Lab notebook: editing a nanobody against a YdhG-like domain-containing protein

The target is a YdhG-like domain-containing protein from Cytophagales, and the sequence used here may be one domain of it. The binder is a nanobody, a single antibody domain that reaches its target mainly through three loops, CDR1, CDR2 and CDR3. Nothing here is measured in a lab: the structures are computed, and each effect is called from a structure prediction model's own confidence in the interface. Residues are numbered sequentially along each chain as shown.

Target sequence: MKATPNQKSDHVTSLLADNLEKSLYIKAEEIRQWLLDTPGISEAVKYKIPFYDFHGPLIYFNPQKDHLIIGFTKGTRIEDPFGLLIGDQKQIRHFMLDDIVDFRETLPFYIDEAIRINKILKK

Starting binder sequence: DVQLQESGGGLVQAGGSLRLSCAASGSLSSAISVGWWRQAPGKEREFVARIKSSGDIALADSVKGRFTISIDSAENTLALQMNRLKPEDTAVYYCFAVKKKLYWGQGTQVTVSS

Here is the predicted structure of the unmutated complex.
């Protein structure tokens, strides 16, 4: 079972559990499961943080003390219909996960768009 | 909780214009973003336009050049100016605001006849 595609990495689990407050850890695990339920997504630790690949780099989690930064590696290509992407980098944009803003009605749109963009850009 | 109320919908001939308004019970300046989505019969809800607290504006490709989004800070209202309307713009238009969570208005019907 550990060898099946889309299995959770123990290293990623430990990183999230050690670096996030309990309420944020629970939310991060919910989002992680959404990602891992998508066929073809894989996770690995890179640069000491979780990275997710789907036909190339897709998303990373950057845990902070009181929030989780969700990095969209091609975030400038997302229309950002709810205005929730932040940053001024060349390609990367961030979604801020904290206890204040409810992500369940907005974040899935951004994840779906990131997946769509990587499908378009493959090769 | 934020309450959002749309107005300005109605029936208009193709090529015509409408101006939608959205009144909010709380200050629009405290929102992360405000904007509009629409839903045509038998289709999923789709993005139309939004403005961030920074003033940054995004519009869907299908409405660029025809629709303008703005905030009247004196009236604390969000507006959508819709020009050169097409039958394909027929939909219920929903105002939204993002604060602690995503808030939606009840919607206003726009019907564009040929």
């Amino acid at each position: 079972m550990k060898a099946t595609p889309n299995q959770k990495s123990d290293h990623v689990t430990s990183l999230l559990a050690d670096n996030l407050e309990k309420s944020l850890y629970i939310k991060a695990e919910e989002i992680r499961q959404w990602l891992l339920d998508t066929p073809g997504i894989s996770e690995a630790v890179k640069y000491k943080i979780p990275f997710y690949d789907f036909h190339g780099p897709l998303i990373y989690f950057n845990p902070q003390k009181d929030h989780l930064i969700i990095g969209f590696t091609k975030g400038t290509r997302i229309e950002d219909p709810f205005g929730l992407l932040i940053g001024d980098q060349k390609q990367i944009r961030h979604f801020m996960l904290d206890d204040i803003v409810d992500f369940r009605e907005t974040l899935p749109f951004y994840i779906d768009e990131a997946i769509r963009i990587n499908k378009i850009l493959k090769k | 909780d934020v309450q959002l109320q749309e107005s300005g919908g109605g029936l208009v001939q193709a090529g015509g214009s409408l101006r939608l308004s959205c009144a909010a019970s709380g200050s629009l300046s405290s929102a992360i973003s405000v904007g509009w989505w629409r839903q045509a019969p038998g289709k999923e809800r789709e993005f139309v336009a939004r403005i961030k607290s920074s003033g940054d504006i995004a519009l869907a490709d299908s409405v660029k050049g025809r629709f303008t989004i703005s905030i009247d800070s004196a009236e604390n209202t969000l507006a959508l100016q819709m020009n050169r309307l097409k039958p394909e713009d027929t939909a219920v238009y929903y105002c939204f605001a993002v604060k602690k969570k995503l808030y939606w208005g009840q919607g206003t019907q726009v019907t564009v006849s040929s």

The site is made of target loops. One stretch runs from E79 to L85, with acidic E79 and D80 followed by P81, F82, G83, L84 and L85. A second holds I100, V101, D102, E105 and T106. The surface therefore offers both greasy patches and negative charge. In the starting model, binder S33 (CDR1) hydrogen-bonds to the backbone of target F82, and I32 beside it packs against target L84. Binder R50 and K52 (CDR2) both form salt bridges with target D80. Binder F96, V98 and L102 (CDR3) gather on target F82, joined by framework W37 and W104, while framework F47 covers target E79 and P81. Binder D61 sits near target E79, a pairing of like charges.

1. For the F96M+K100T variant, the strength of binding is predicted to grow. Both swaps are in CDR3. F96 lies against target F82, and M96 does the same with a flexible, nonaromatic side chain. K100 had a backbone-to-backbone hydrogen bond with target D102; T100 only grazes target I100. Binder I32 and W104 also lose packing, on target L84 and F82. The contacts thin out, so they do not explain the gain, and the two swaps cannot be separated. Both are carried forward, and this is now the best design so far.

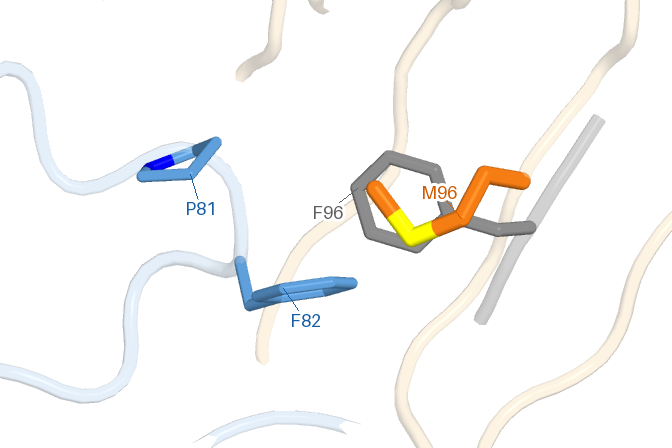
Close-up of F96M, with the old side chain in gray, the new one in orange and target residues P81 and F82 in blue. These views use one predicted model apiece and draw its polar contacts as dashes; only those that persist from model to model count as bonds in the text.

2. Checked V98I+L102Y in silico; it looks like a large binder downgrade. Both positions are in CDR3 and pack on target F82. I98 keeps that contact and adds target L84. Y102 leaves F82 for target V101, D102, E105 and T106, with hydrogen bonds to T106 and to the backbone of D102. Binder R50 even gains a salt bridge with target D80. The contact list grows while the prediction falls. One inference is that the bulkier, more polar tyrosine gives up greasy cover on F82 that the new bonds do not repay. The best design so far stays as it was.

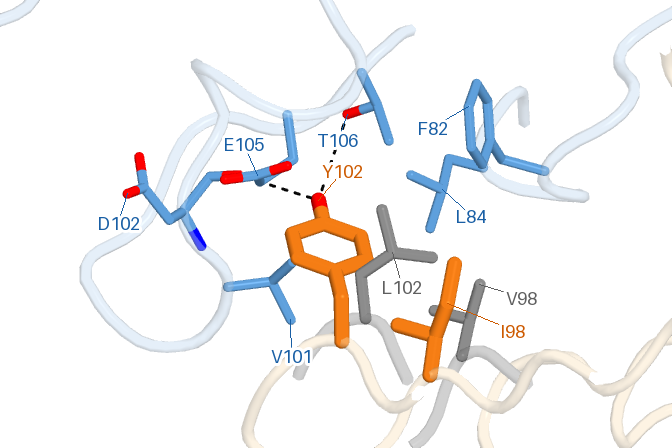
Close-up of L102Y and V98I, with target residues F82, L84, V101, D102, E105 and T106.

3. If this binder is edited by R50Y+L102H, it is predicted to bind the target less strongly. R50, in CDR2, hydrogen-bonds to the backbone of target D80 and packs on P81. Y50 keeps both and spreads onto target F82 and G83, but it has no positive charge to offer D80. In CDR3, H102 trades target F82 for L84 and I86, with a hydrogen bond to the L84 backbone. The binder also settles in a different pose, so the comparison is loose; the lost charge at 50 may be part of the cost. The swaps are dropped.

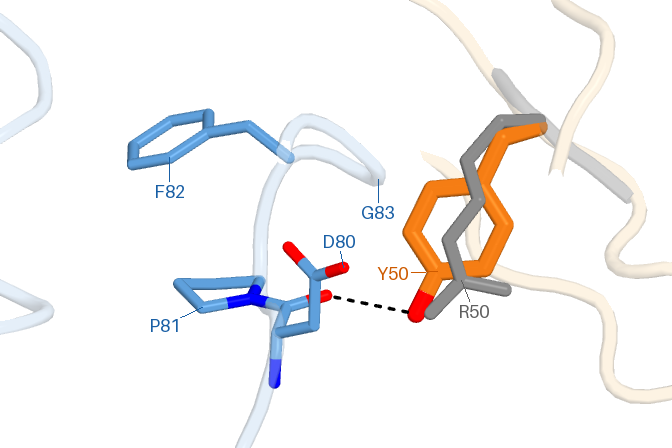
Close-up of R50Y, with the old binder laid onto the new pose and target residues D80, P81, F82 and G83.

4. Binding with V98I+L102Q is predicted to worsen. I98 again holds target F82 and reaches L84. Q102 lets go of F82, packs on target T106 and hydrogen-bonds to the backbone of E105. Binder R50 and T100 pick up packing on target G83 and I100. A plausible reading is that a polar side chain at 102 is a poor replacement for a greasy one beside F82, though V98I changes at the same time. The best design so far is unchanged.

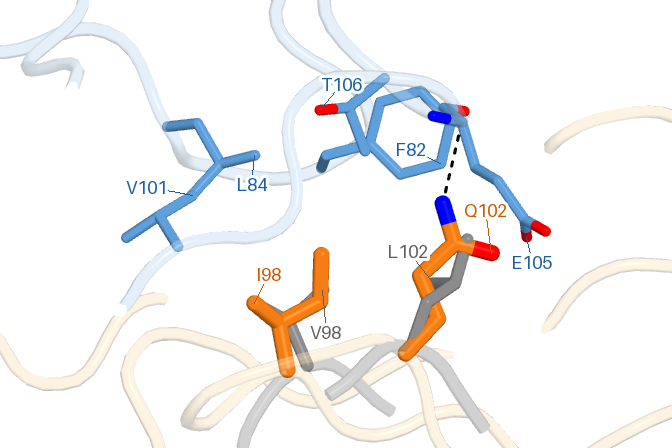
Close-up of L102Q and V98I, with target residues F82, L84, V101, E105 and T106.

5. Carrying S33Q+R50H, the binder is expected to bind far worse than the running best. In CDR1, Q33 keeps the hydrogen bond to the backbone of target F82, adds one to P81 and packs on F82. In CDR2, H50 shifts its hydrogen bond from the backbone of target D80 to that of P81. Elsewhere, binder K52 loses its salt bridge with D80 and V98 loses F82, while L102 gains E105 and T106. So the S33 hydrogen bond alone does not secure the interface. Weaker positive charge near D80 is one likely cost, and the longer side chain at 33 may be another. Neither swap is kept.

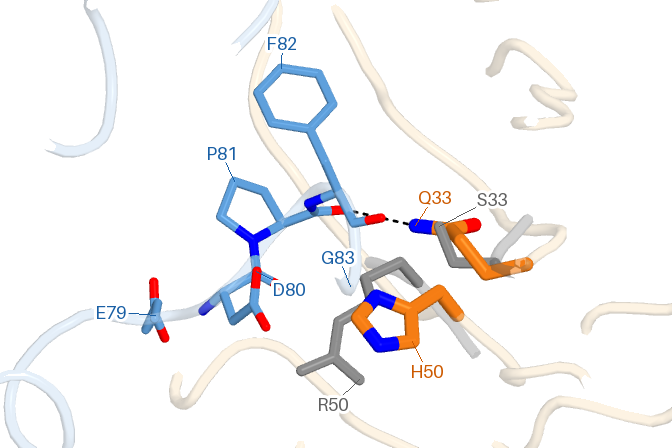
Close-up of R50H and S33Q, with target residues E79, D80, P81, F82 and G83.

6. Entry — R50D+T100L, binder against the target: a large predicted regression from the running best. R50 sits by target D80 and E79, and D50 reverses its charge. T100, in CDR3, only brushes target I100, and L100 makes it greasy. The model no longer places the binder with confidence, so there are no new contacts to read. Negative charge facing negative charge is the simplest inference for R50D, but T100L is not tested apart from it. The best design so far stands.

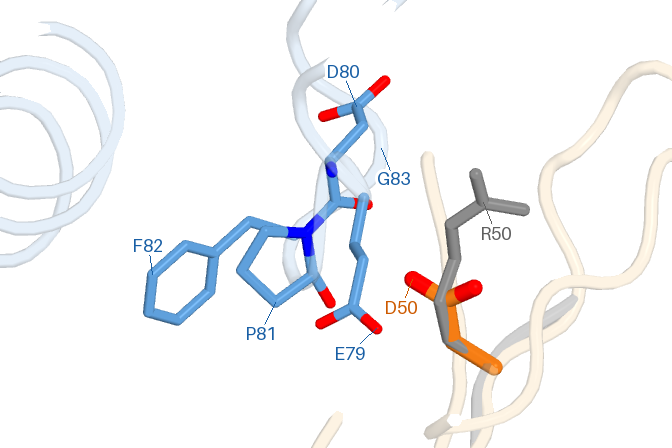
Close-up of R50D, with the variant laid onto the earlier design's pose and target residues E79, D80, P81, F82 and G83.

7. For the I32S+S33K variant, the strength of binding is predicted to shrink sharply. Both swaps are in CDR1. I32 lightly touches target G83, L84 and I100; S32 has no steady contact. K33 gives up the hydrogen bond to the F82 backbone, then gains a salt bridge with target D80, a hydrogen bond to the L85 backbone and packing on G83. The pose shifts as well. A new salt bridge evidently does not rescue the design, perhaps because binder R50 and K52 already bring positive charge to this corner. The swaps are not carried forward.

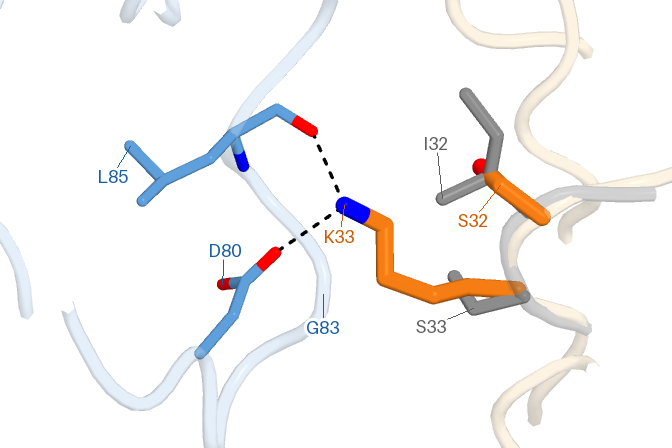
Close-up of S33K and I32S, with the old binder laid onto the new pose and target residues D80, G83 and L85.

8. Checked S33L+K101L in silico; it looks like a large binder downgrade. L33 packs on target P81 and F82 but cannot make the hydrogen bond that S33 gives to the F82 backbone. In CDR3, K101 lightly touches target I100 and V101, and L101 touches only V101. Binder K52 moves onto target D80, losing G83 and its hydrogen bond to the L85 backbone. The likely lesson is that greasy contact at 33 does not replace a polar one, although losing the charge at 101 may also count. The best design so far remains.

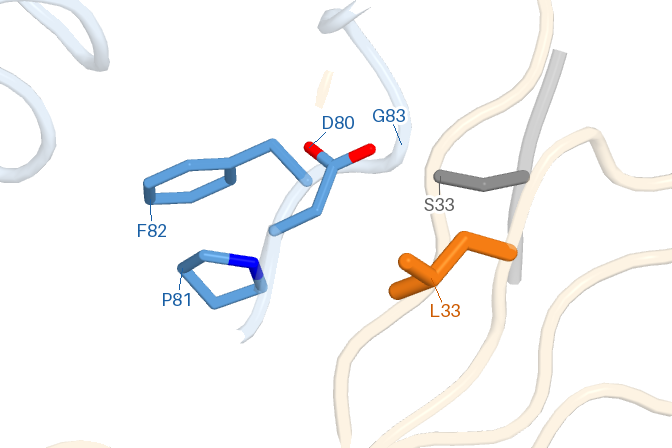
Close-up of S33L, with target residues D80, P81, F82 and G83.

9. If this binder is edited by S33L+K52L, it is predicted to bind the target far less strongly. K52, in CDR2, is a busy residue: it has a salt bridge with target D80, packing on G83 and a hydrogen bond to the L85 backbone. Leucine can supply neither the charge nor the hydrogen bond, and L33 also lacks the serine's polar group. No trustworthy pose comes back, so the damage cannot be divided between the two. Both swaps are set aside.

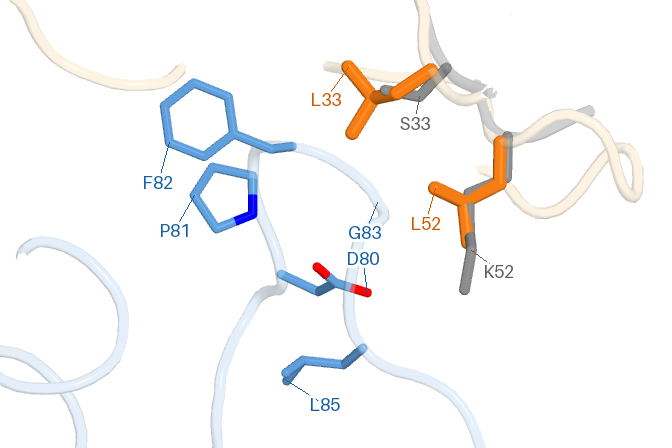
Close-up of K52L and S33L, with the variant laid onto the earlier design's pose and target residues D80, P81, F82, G83 and L85.

10. Binding with S33R+L102K is predicted to worsen greatly. R33 puts a long, charged side chain where a small serine reached the F82 backbone. K102 puts a charge where leucine packed on target F82. The model loses confidence in the placement, leaving no contacts to compare. Size at 33 and charge against a greasy patch at 102 are both reasonable suspects. The best design so far is kept.

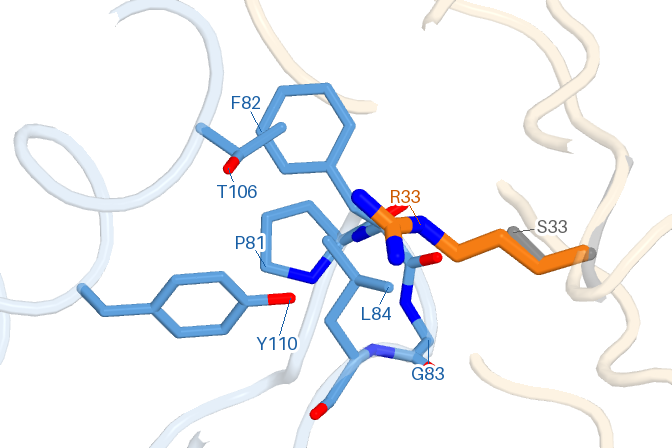
Close-up of S33R, with the variant laid onto the earlier design's pose and target residues P81, F82, G83, L84, T106 and Y110.

11. Carrying T100N+L102F, the binder is expected to bind worse than the running best. N100 still only grazes the target, at I100 and V101. F102 stays on target F82 and adds V101, E105 and T106, and binder R50 gains a salt bridge with D80. Against that, binder V98 loses its packing on F82. A larger ring at 102 may crowd its neighbor, which would make the extra contacts a poor bargain. The swaps are dropped.

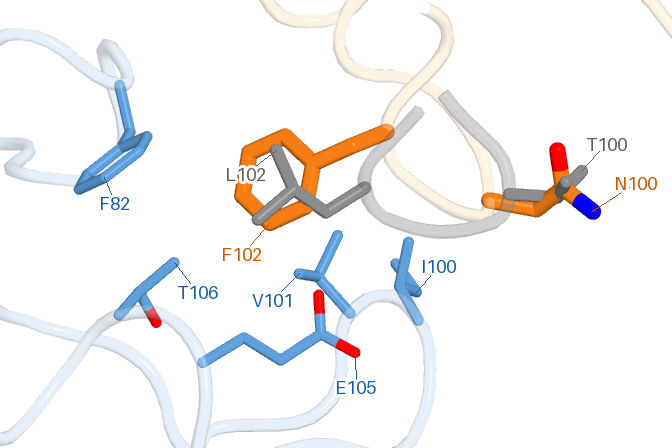
Close-up of L102F and T100N, with target residues F82, I100, V101, E105 and T106.

12. Entry — S33A+K52E, binder against the target: a large predicted regression from the running best. A33 is small like serine but has no side-chain group to hydrogen-bond with the F82 backbone. E52 replaces a positive partner of target D80 with a negative one. The binding pose is too uncertain to read. Charge repulsion at 52 is the plainest inference, with the loss at 33 possibly adding to it. The best design so far does not change.

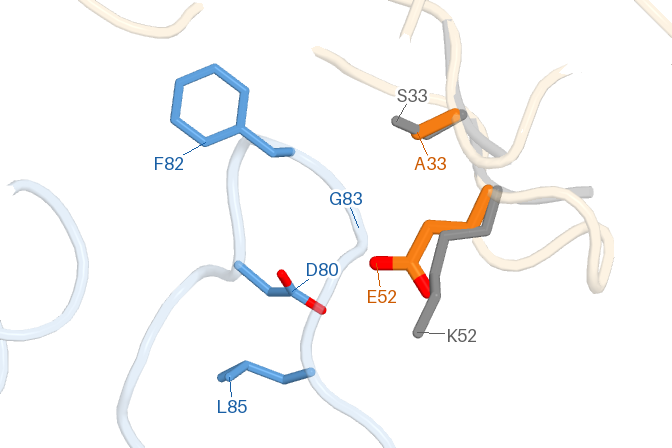
Close-up of K52E and S33A, with the variant laid onto the earlier design's pose and target residues D80, F82, G83 and L85.

13. For the S33F+T100R variant, the strength of binding is predicted to shrink sharply. F33 is bulky and greasy where S33 is small and polar, and R100 places a long positive chain where T100 only grazes target I100. The model offers no dependable pose. Losing the hydrogen bond to the F82 backbone probably hurts, but the share due to T100R is unknown. Neither swap is carried forward.

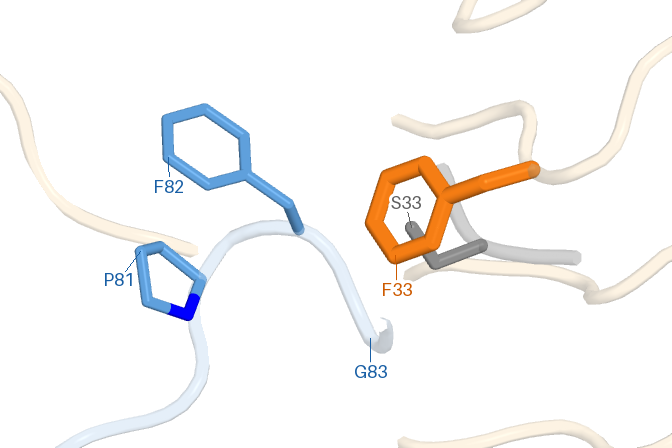
Close-up of S33F, with target residues P81, F82 and G83.

14. Checked K52R+K101R in silico; it looks like a binder upgrade. Both swaps keep the positive charge. R52 repeats everything K52 did: the salt bridge with target D80, the packing on G83 and the hydrogen bond to the L85 backbone. R101, whose lysine only brushed target I100 and V101, now forms a salt bridge with E105. Binder I32 and V98 pack on target L84, and R50 regains its salt bridge with D80. The new charge pair at 101 is a likely contributor, though the swaps are not separated. Both are carried forward, giving a new best design so far.

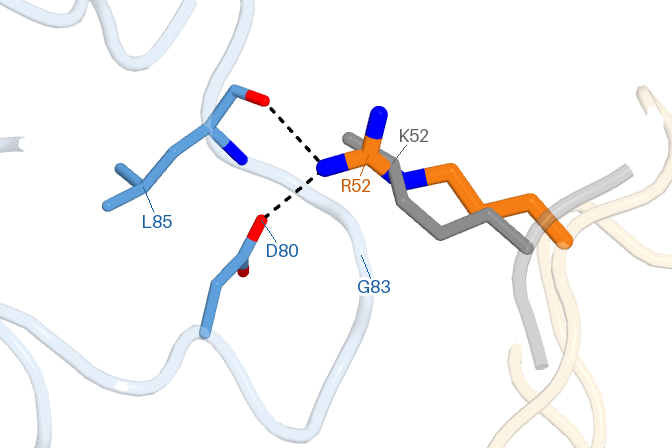
Close-up of K52R, with target residues D80, G83 and L85.

15. If this binder is edited by M96I+V98A, it is predicted to bind the target less strongly. I96 still packs on target F82. A98, however, only skims F82 and L84, where V98 packs on both. Binder R101 adds packing on target D102, but R50 loses its salt bridge with D80. The smaller greasy side chain at 98 is the likeliest weak point, with M96I not ruled out. The best design so far is retained.

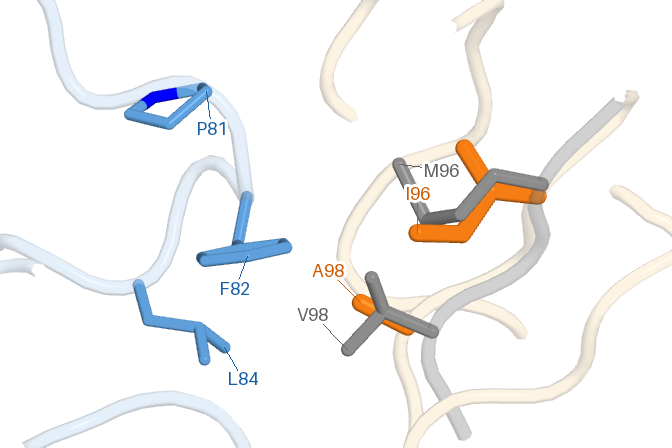
Close-up of V98A and M96I, with target residues P81, F82 and L84.

16. Binding with S33F+L102Y is predicted to worsen greatly. In the best design so far, L102 packs on target F82, E105 and T106, and its backbone hydrogen-bonds to E105. Y102 is larger and more polar, and F33 removes the serine's hydrogen bond to the F82 backbone. With no reliable pose, the contacts cannot show which swap does more harm; added bulk at both positions may be hard to fit. The swaps are not kept.

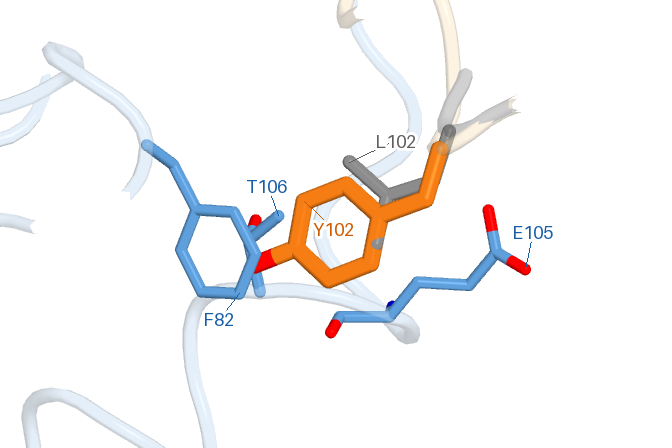
Close-up of L102Y, with the variant laid onto the earlier design's pose and target residues F82, E105 and T106.

The overall best is the design from entry 14, which carries F96M, K100T, K52R and K101R. It is predicted to bind far better than the starting binder, with a confidently modelled interface.

Final binder sequence: DVQLQESGGGLVQAGGSLRLSCAASGSLSSAISVGWWRQAPGKEREFVARIRSSGDIALADSVKGRFTISIDSAENTLALQMNRLKPEDTAVYYCMAVKTRLYWGQGTQVTVSS

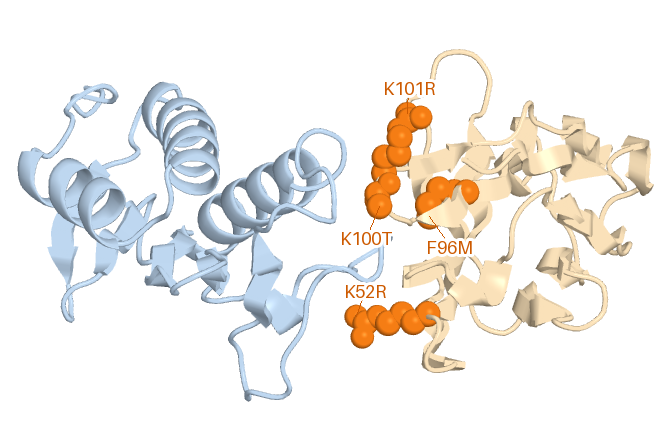
The whole final complex, with the target in pale blue, the binder in pale orange and the side chains that differ from the start as orange spheres.

What this target wants from a binder, as far as the predictions go, is a greasy cover over F82 with positive charge on either side.

At binder position 33, they favor a small, polar serine. Larger, charged or purely greasy replacements all fall far behind, as does alanine, though always alongside a second swap. At 50 and 52, they favor positive side chains facing target D80. Arginine serves at both, and acidic swaps there come with a lost pose. At 101, arginine can pair with target E105.

In CDR3, positions 96, 98 and 102 call for greasy side chains around target F82 and L84. Methionine does well at 96, valine looks better than alanine at 98, and leucine outlasts every replacement tried at 102, polar or aromatic. Threonine at 100 belongs to the best design, but its own contribution is never isolated.

The predictions advise against negative charge near D80, bulk at 33, and polar groups at 102 added for extra hydrogen bonds. They also warn against counting contacts: several variants gain them and still fall behind. Because every entry changes two residues at once, these are leanings to test one swap at a time, and whether any of these designs truly binds remains unknown.